Engineer: The site on this Chryseobacterium GNAT family acetyltransferase mixes charged loops, exposed backbone and a few hydrophobic side chains. How does a nanobody satisfy such a polar surface while competing with water?

Target: MIRAKKEDIPILVALLAESFKDNQSANFAVKNKRSLPGLFKYSVAKGFLFGDVWMNEDKTACAILLDPKKKKSGLQSVLLDLQLIVKVVGLSKIKKVLKKENITEQTLPQNVDYIHLWFLGVVPKLQGNGIGTSFLQELIEYYKSSKEAMCLETSTLVNIPFYEKQGFSRYATKYFGFEFFFYIKQF

Starting nanobody: QVQLQESGGGLVQAGDSLRLSCAASGRTDEIYIMGWFRQAPGKEREFVAGIHWKGGRTHYADFVKGRFTISRDNVKNTVYLQMNSLKPEDTAVYYCAARRTVLGDFTPNYYDYWGQGTQVTVSS

The predicted pose of the binder on its target:
Amino acid sequence: MIRAKKEDIPILVALLAESFKDNQSANFAVKNKRSLPGLFKYSVAKGFLFGDVWMNEDKTACAILLDPKKKKSGLQSVLLDLQLIVKVVGLSKIKKVLKKENITEQTLPQNVDYIHLWFLGVVPKLQGNGIGTSFLQELIEYYKSSKEAMCLETSTLVNIPFYEKQGFSRYATKYFGFEFFFYIKQF
Amino acid sequence: QVQLQESGGGLVQAGDSLRLSCAASGRTDEIYIMGWFRQAPGKEREFVAGIHWKGGRTHYADFVKGRFTISRDNVKNTVYLQMNSLKPEDTAVYYCAARRTVLGDFTPNYYDYWGQGTQVTVSS
């Protein structure tokens, strides 16, 4: 796998917007589906600031991970959040999006040095070919020497066997009009 | 199963130092965190210190911060508690404990395996 660069942003945004176009959690956060590219511009920018953004060699899979130890308040972070509110979420959804983010933050492990797998996308035409499995295994191998766990959330039931086969275990379930499952792989 | 054996307890004077050891045996690949609890007569078992098996990150109860140091030896599967500047209120049975989860707080219910305990007595 390779680190994404700023010139990769258009490829990353297109890949993630298509991969997540019917995803319940992503569509919960946006005022309409046309705002999904804006959501992923925001998410990629946050990944560059507070984590890592990865691609496979063929640029057919990507991941955005956040490192809680890198999180800090700053002008760039505030500006990104304001852009998200205005361009992507809209004022009508902001209250429930903030509530979901608060509950999610409280549910994440409190005493664990984890890496947070925020988004993992594979080009839809290539799903079922083992690309997602191979890419996730590379991510696991990279972080297992420096982190205590990998955490993720999914609302997509068909992805649960995929994560459980890789050694992730469910540790919480929350409800936001849909079930939101919290998973951890301990290293 | 995992078996834990404490050693190093005893009688010391206030201001002295003491080093406790906890050797782990059995299925130690199940262990993610090890630590120490203590229980004084008539009191509940309370967290003292913890250490992550892989990486060595540590946690301390507020009341012992700065006086006690937890460490590990992964070759010997052993965890140590170096106790300095001991006070009479540190008098307790000290228990080694191990847990299979990194989740949760440091209350006893998250710990799966316990030693028999070693007595530490600090006279004035």

Analyst: All structures and binding outcomes here are computed predictions, with no assay behind them. Numbering runs sequentially along each chain, without an antibody scheme. The starting design is our first lead.

Engineer: What does K54Q/R57K/T101Q/D105L do? The binder's Lys54 hydrogen-bonds to the target's Lys144 backbone and rests on Phe187, while Arg57 bonds to the Asn111 backbone and pairs with Glu148. Thr101 bonds to Gln186, and Asp105 grazes Asn111.

Analyst: Predicted binding is sharply reduced, with no dependable binding mode. Several hydrogen bonds may be disturbed at once, so no single substitution can be blamed.

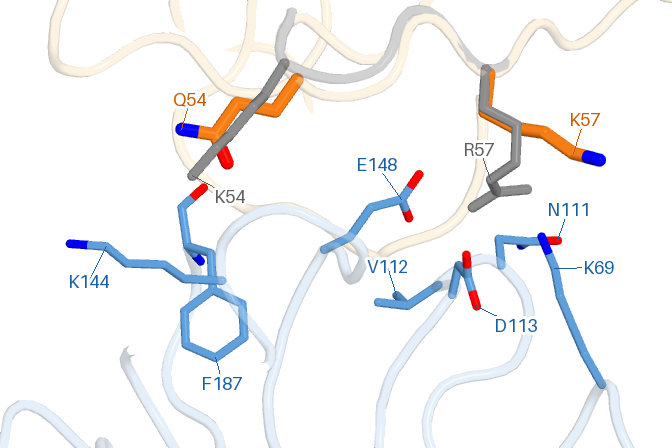
R57K and K54Q overlaid on the earlier pose near Asn111, Lys144, Glu148 and Phe187, with old side chains gray, new ones orange and target residues blue. The close-ups each come from a single predicted structure, whose polar contacts are dashed; the description keeps to bonds found in a majority of the models.

Engineer: And R100K/L103D/D105G/F106Y? In the binder's CDR3, Arg100's backbone bonds to the target's Gln186, Leu103 nestles against Pro109, Tyr171 and Ile184, and Asp105 and Phe106 meet Asn111.

Analyst: This mutant has greatly reduced predicted binding and no reliable placement. Putting a carboxylate in Leu103's hydrophobic patch is a plausible cause, though not an isolated one.

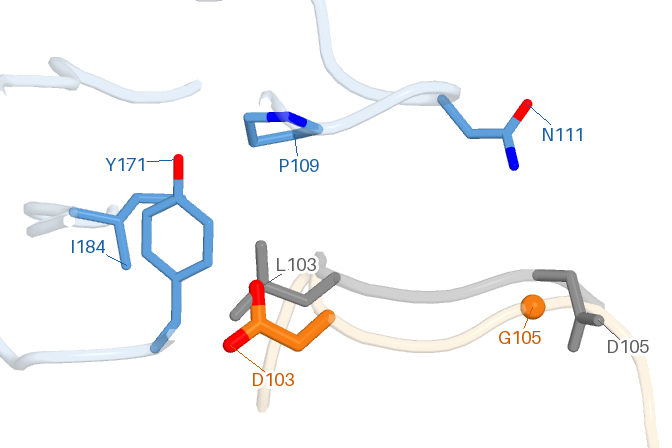
L103D and D105G overlaid on the earlier pose, with the target's Pro109, Asn111, Tyr171 and Ile184.

Engineer: What about Y32L alone? Tyr32, in CDR1, lies against the target's Gln186 and Phe187.

Analyst: Predicted binding is strongly reduced, and the complex becomes uncertain. Leucine may lack the reach or polar tip to serve this end of the target chain.

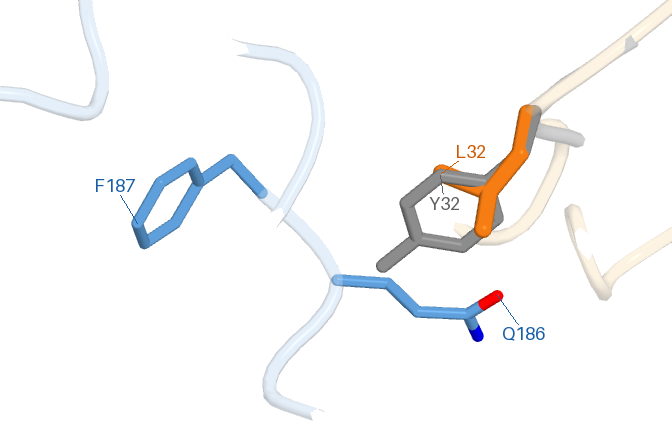
Y32L beside the target's Gln186 and Phe187.

Engineer: Take R100Y/T101I/V102I/D105Y. The binder's Arg100, Thr101 and Val102 all bond to the target's Gln186, Val102 also touches Val112, and Asp105 skims Asn111.

Analyst: The result is heavily reduced predicted binding, without a credible pose. Isoleucine lacks Thr101's hydroxyl, and added bulk could crowd the loop, but these effects cannot be separated.

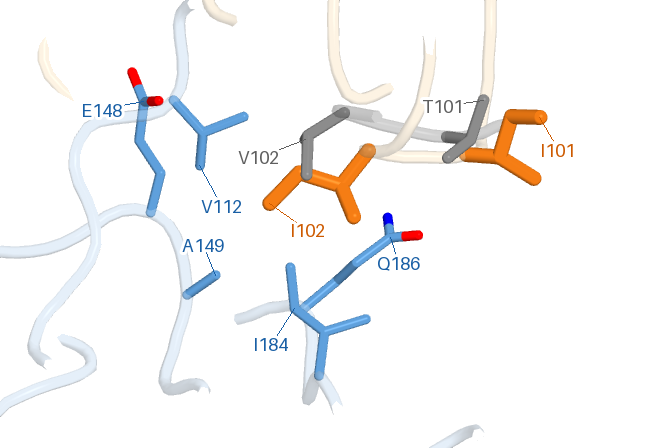
V102I and T101I near the target's Val112, Ile184 and Gln186.

Engineer: How does R57K/V102A/G104E/D105L fare? The binder's Arg57 holds the target's Asn111 and Glu148, and Val102 contacts Val112 and Gln186. Gly104's backbone bonds to Asn111, which Asp105 brushes.

Analyst: Predicted binding is much reduced, and no arrangement is convincing. Lysine may not span both of arginine's partners, and alanine offers less packing surface, though either explanation is tentative.

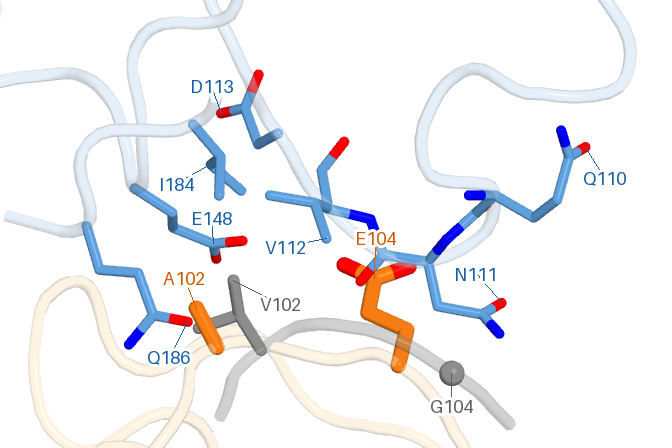
V102A and G104E overlaid on the earlier pose near the target's Asn111, Val112 and Gln186.

Engineer: Does Y32W, a larger ring against the target's Gln186 and Phe187, change anything?

Analyst: It leaves predicted binding severely reduced and the pose unresolved. With leucine also disfavored, hydrophobic surface alone seems insufficient here; shape or a polar tip may matter.

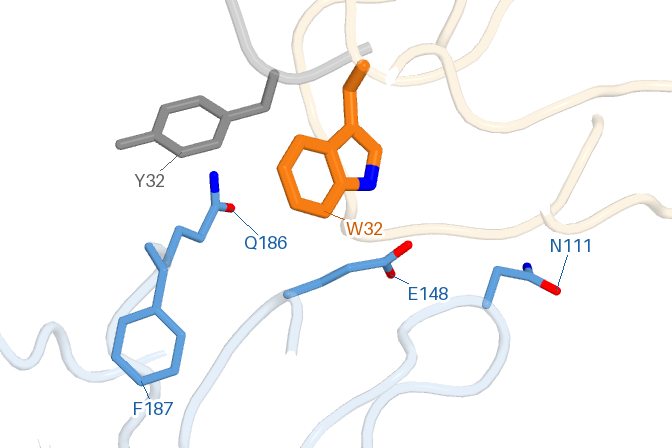
Y32W with the target's Asn111, Glu148, Gln186 and Phe187.

Engineer: And F106W, where the binder's phenylalanine leans on the target's Asn111?

Analyst: Predicted binding is essentially unchanged. Tryptophan only grazes Asn111, so its extra area apparently adds nothing. The starting design remains the current lead.

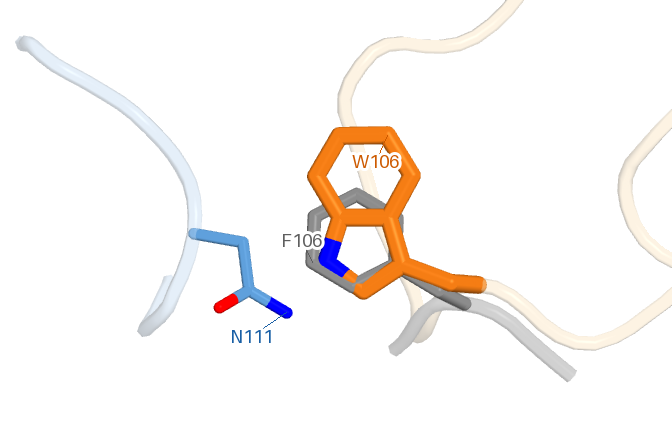
F106W next to the target's Asn111.

Engineer: What happens with G104L? The binder's glycine meets the target's Asn111 through a backbone hydrogen bond.

Analyst: Predicted binding is reduced by a wide margin. No trustworthy pose emerges, so the contacts cannot say why.

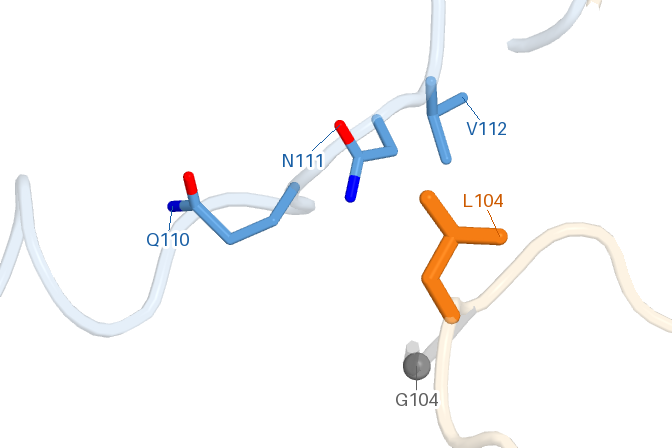
G104L near the target's Gln110, Asn111 and Val112.

Engineer: And G104Y, replacing that same backbone-bonded glycine?

Analyst: Here predicted binding is about the same, and the substitution is not kept. Tyr104 preserves the bond to Asn111. Glycine is therefore not required, and size alone cannot explain the leucine result.

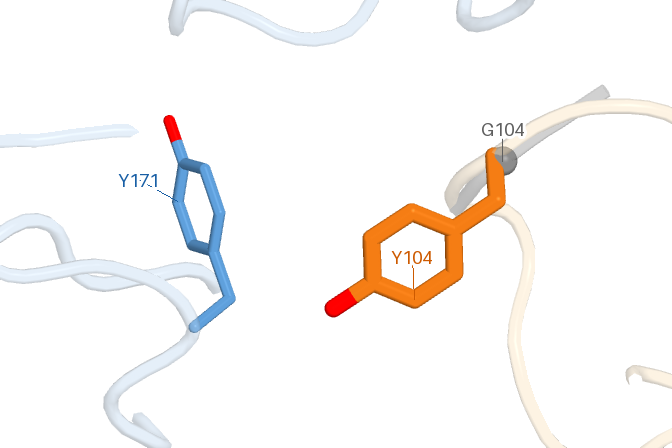
G104Y with the target's Tyr171.

Engineer: Consider Y32R/K54R/G55K/R100H. The binder's Tyr32 touches the target's Gln186 and Phe187, and Lys54 meets Lys144 and Phe187. Gly55 has no steady partner, and Arg100's backbone bonds to Gln186.

Analyst: Predicted binding is improved, making this mutant the current lead. Lys55 bonds to the backbones of Lys144 and Lys147 and lies along Ser145 through Glu148. Arg32 rests on Phe187 and bonds to its backbone. Arg54 keeps Phe187 but loses Lys144, while His100 retains the Gln186 bond. Long, positive donors plausibly suit exposed backbone oxygens, although the credit cannot be assigned to one substitution.

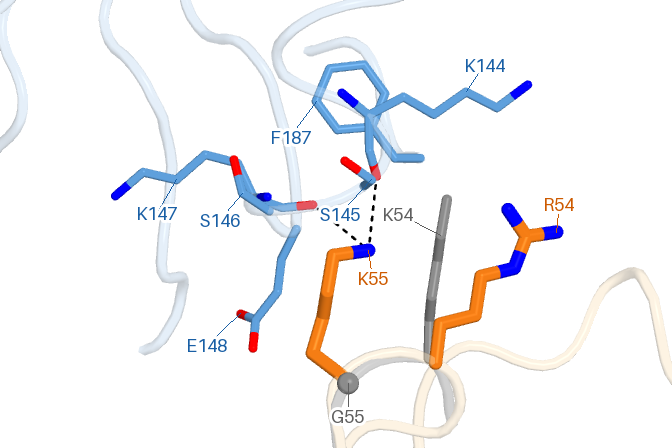
G55K and K54R beside the target's Lys144 through Glu148 and Phe187.

Engineer: What does R54K do to the current lead, whose Arg54 rests on the target's Phe187?

Analyst: It leaves predicted binding roughly unchanged. Lysine covers Phe187 too, so either long, basic side chain seems adequate. Arg54 stays.

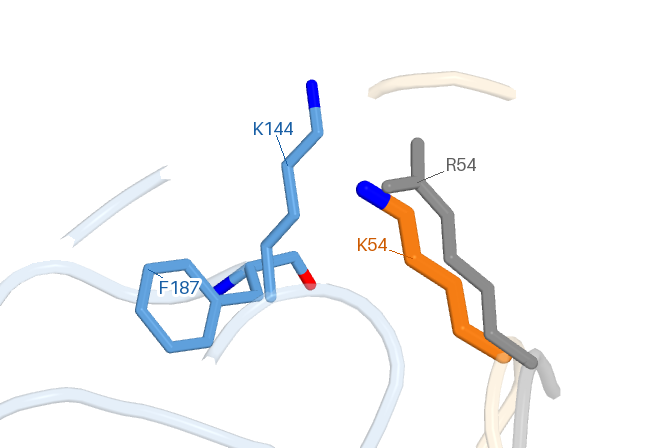
R54K near the target's Lys144 and Phe187.

Engineer: And H52N? His52, in CDR2, presses against the target's Glu148 and hydrogen-bonds to it.

Analyst: Predicted binding is greatly improved, and this becomes the current lead. Asn52 still touches Glu148 but lacks the hydrogen bond, and the binder's Lys55 loses contact with Ser146. Those losses do not explain the gain. Perhaps a smaller side chain fits more comfortably beside Glu148.

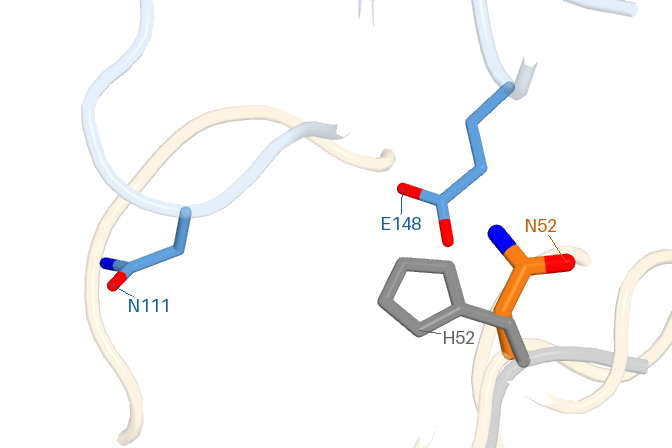
H52N with the target's Asn111 and Glu148.

Engineer: How about H100R? The binder's His100 reaches the target's Gln186 through its backbone.

Analyst: No real change appears in predicted binding. Arginine makes the same bond, which is probably why the side chains are interchangeable. His100 is retained.

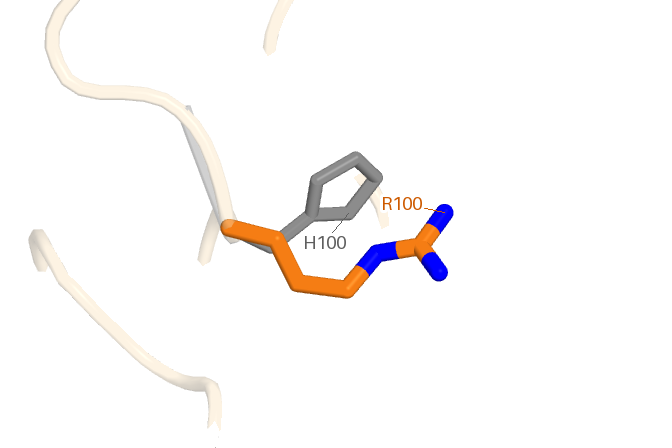
H100R, with no target residue close enough to be drawn.

Engineer: What of R57S? The binder's Arg57 forms a salt bridge with the target's Glu148, bonds to the Asn111 backbone and lies against Asp113, near the like-charged Lys69.

Analyst: Predicted binding is drastically reduced. Ser57 makes just a hydrogen bond to Glu148, and the binder's Thr101 loses its bond to Gln186. Arginine's reach and charge, linking two target loops, apparently outweigh any repulsion from Lys69.

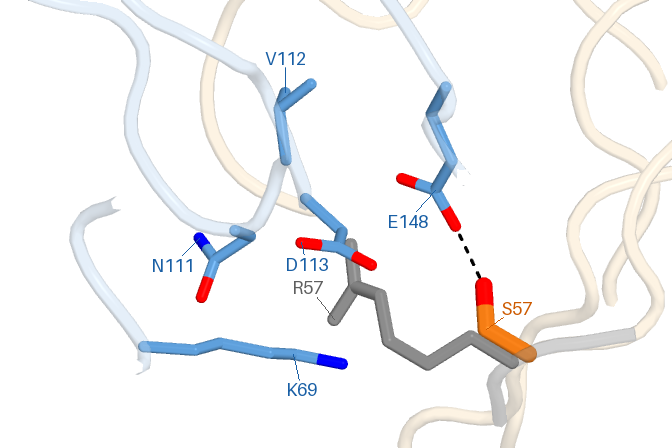
R57S among the target's Lys69, Asn111, Val112, Asp113 and Glu148.

Engineer: And R32Y/R54K/H100K/F106L? The binder's Arg32 touches the target's Gln186 and bonds to the Phe187 backbone, and Arg54 rests on Phe187. His100 bonds to Gln186, and Phe106 leans on Asn111.

Analyst: Predicted binding is reduced. Tyr32 keeps the packing but loses the hydrogen bond, Lys54 and Leu106 only skim their partners, and Lys100 retains its backbone bond. A looser hold on Phe187 may contribute, though R54K alone is neutral in the earlier lead.

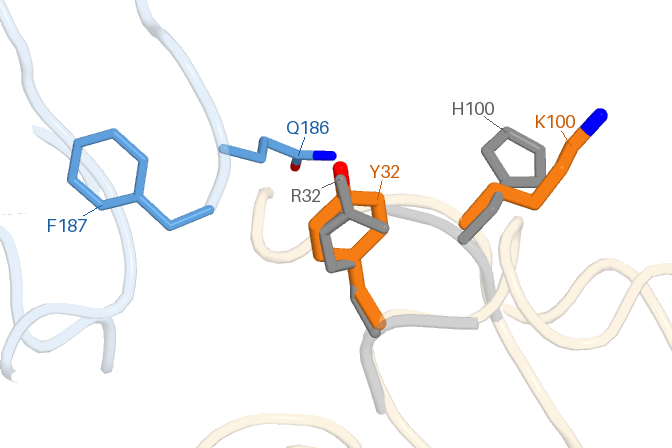
R32Y and H100K with the target's Gln186 and Phe187.

Engineer: Which design comes out best overall?

Analyst: The one carrying Y32R/H52N/K54R/G55K/R100H, with a confidently modelled interface and greatly improved predicted binding over the start.

Final nanobody: QVQLQESGGGLVQAGDSLRLSCAASGRTDEIRIMGWFRQAPGKEREFVAGINWRKGRTHYADFVKGRFTISRDNVKNTVYLQMNSLKPEDTAVYYCAARHTVLGDFTPNYYDYWGQGTQVTVSS

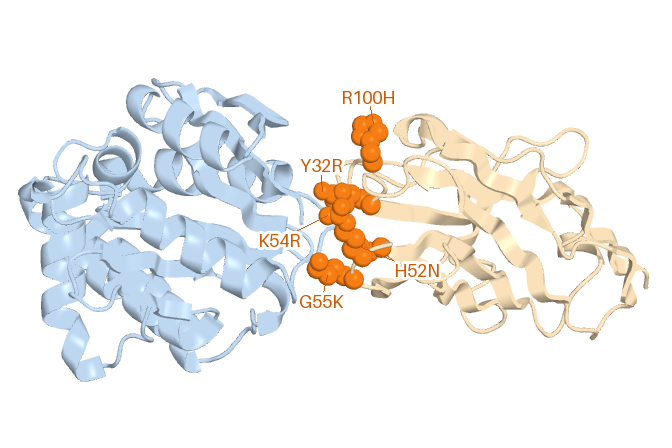
The whole final complex, with the target pale blue, the binder pale orange and side chains that differ from the start as orange spheres.

Engineer: So what does this target want from a binder?

Analyst: The predictions favor arginine at binder position 57, bridging the target's Asn111 and Glu148, and compact asparagine at 52. As a group, they favor long, positive side chains at 32, 54 and 55, against Phe187 and the Lys144 to Glu148 stretch. In CDR3, the best model keeps Thr101 and Val102 bonded to Gln186 and Leu103 on the hydrophobic patch, though none is varied alone. Position 100 accepts histidine or arginine, and the starting design tolerates tyrosine at 104 or tryptophan at 106. The predictions argue against leucine or tryptophan at 32, serine at 57, leucine at 104, and combinations that rewrite positions 101 to 103.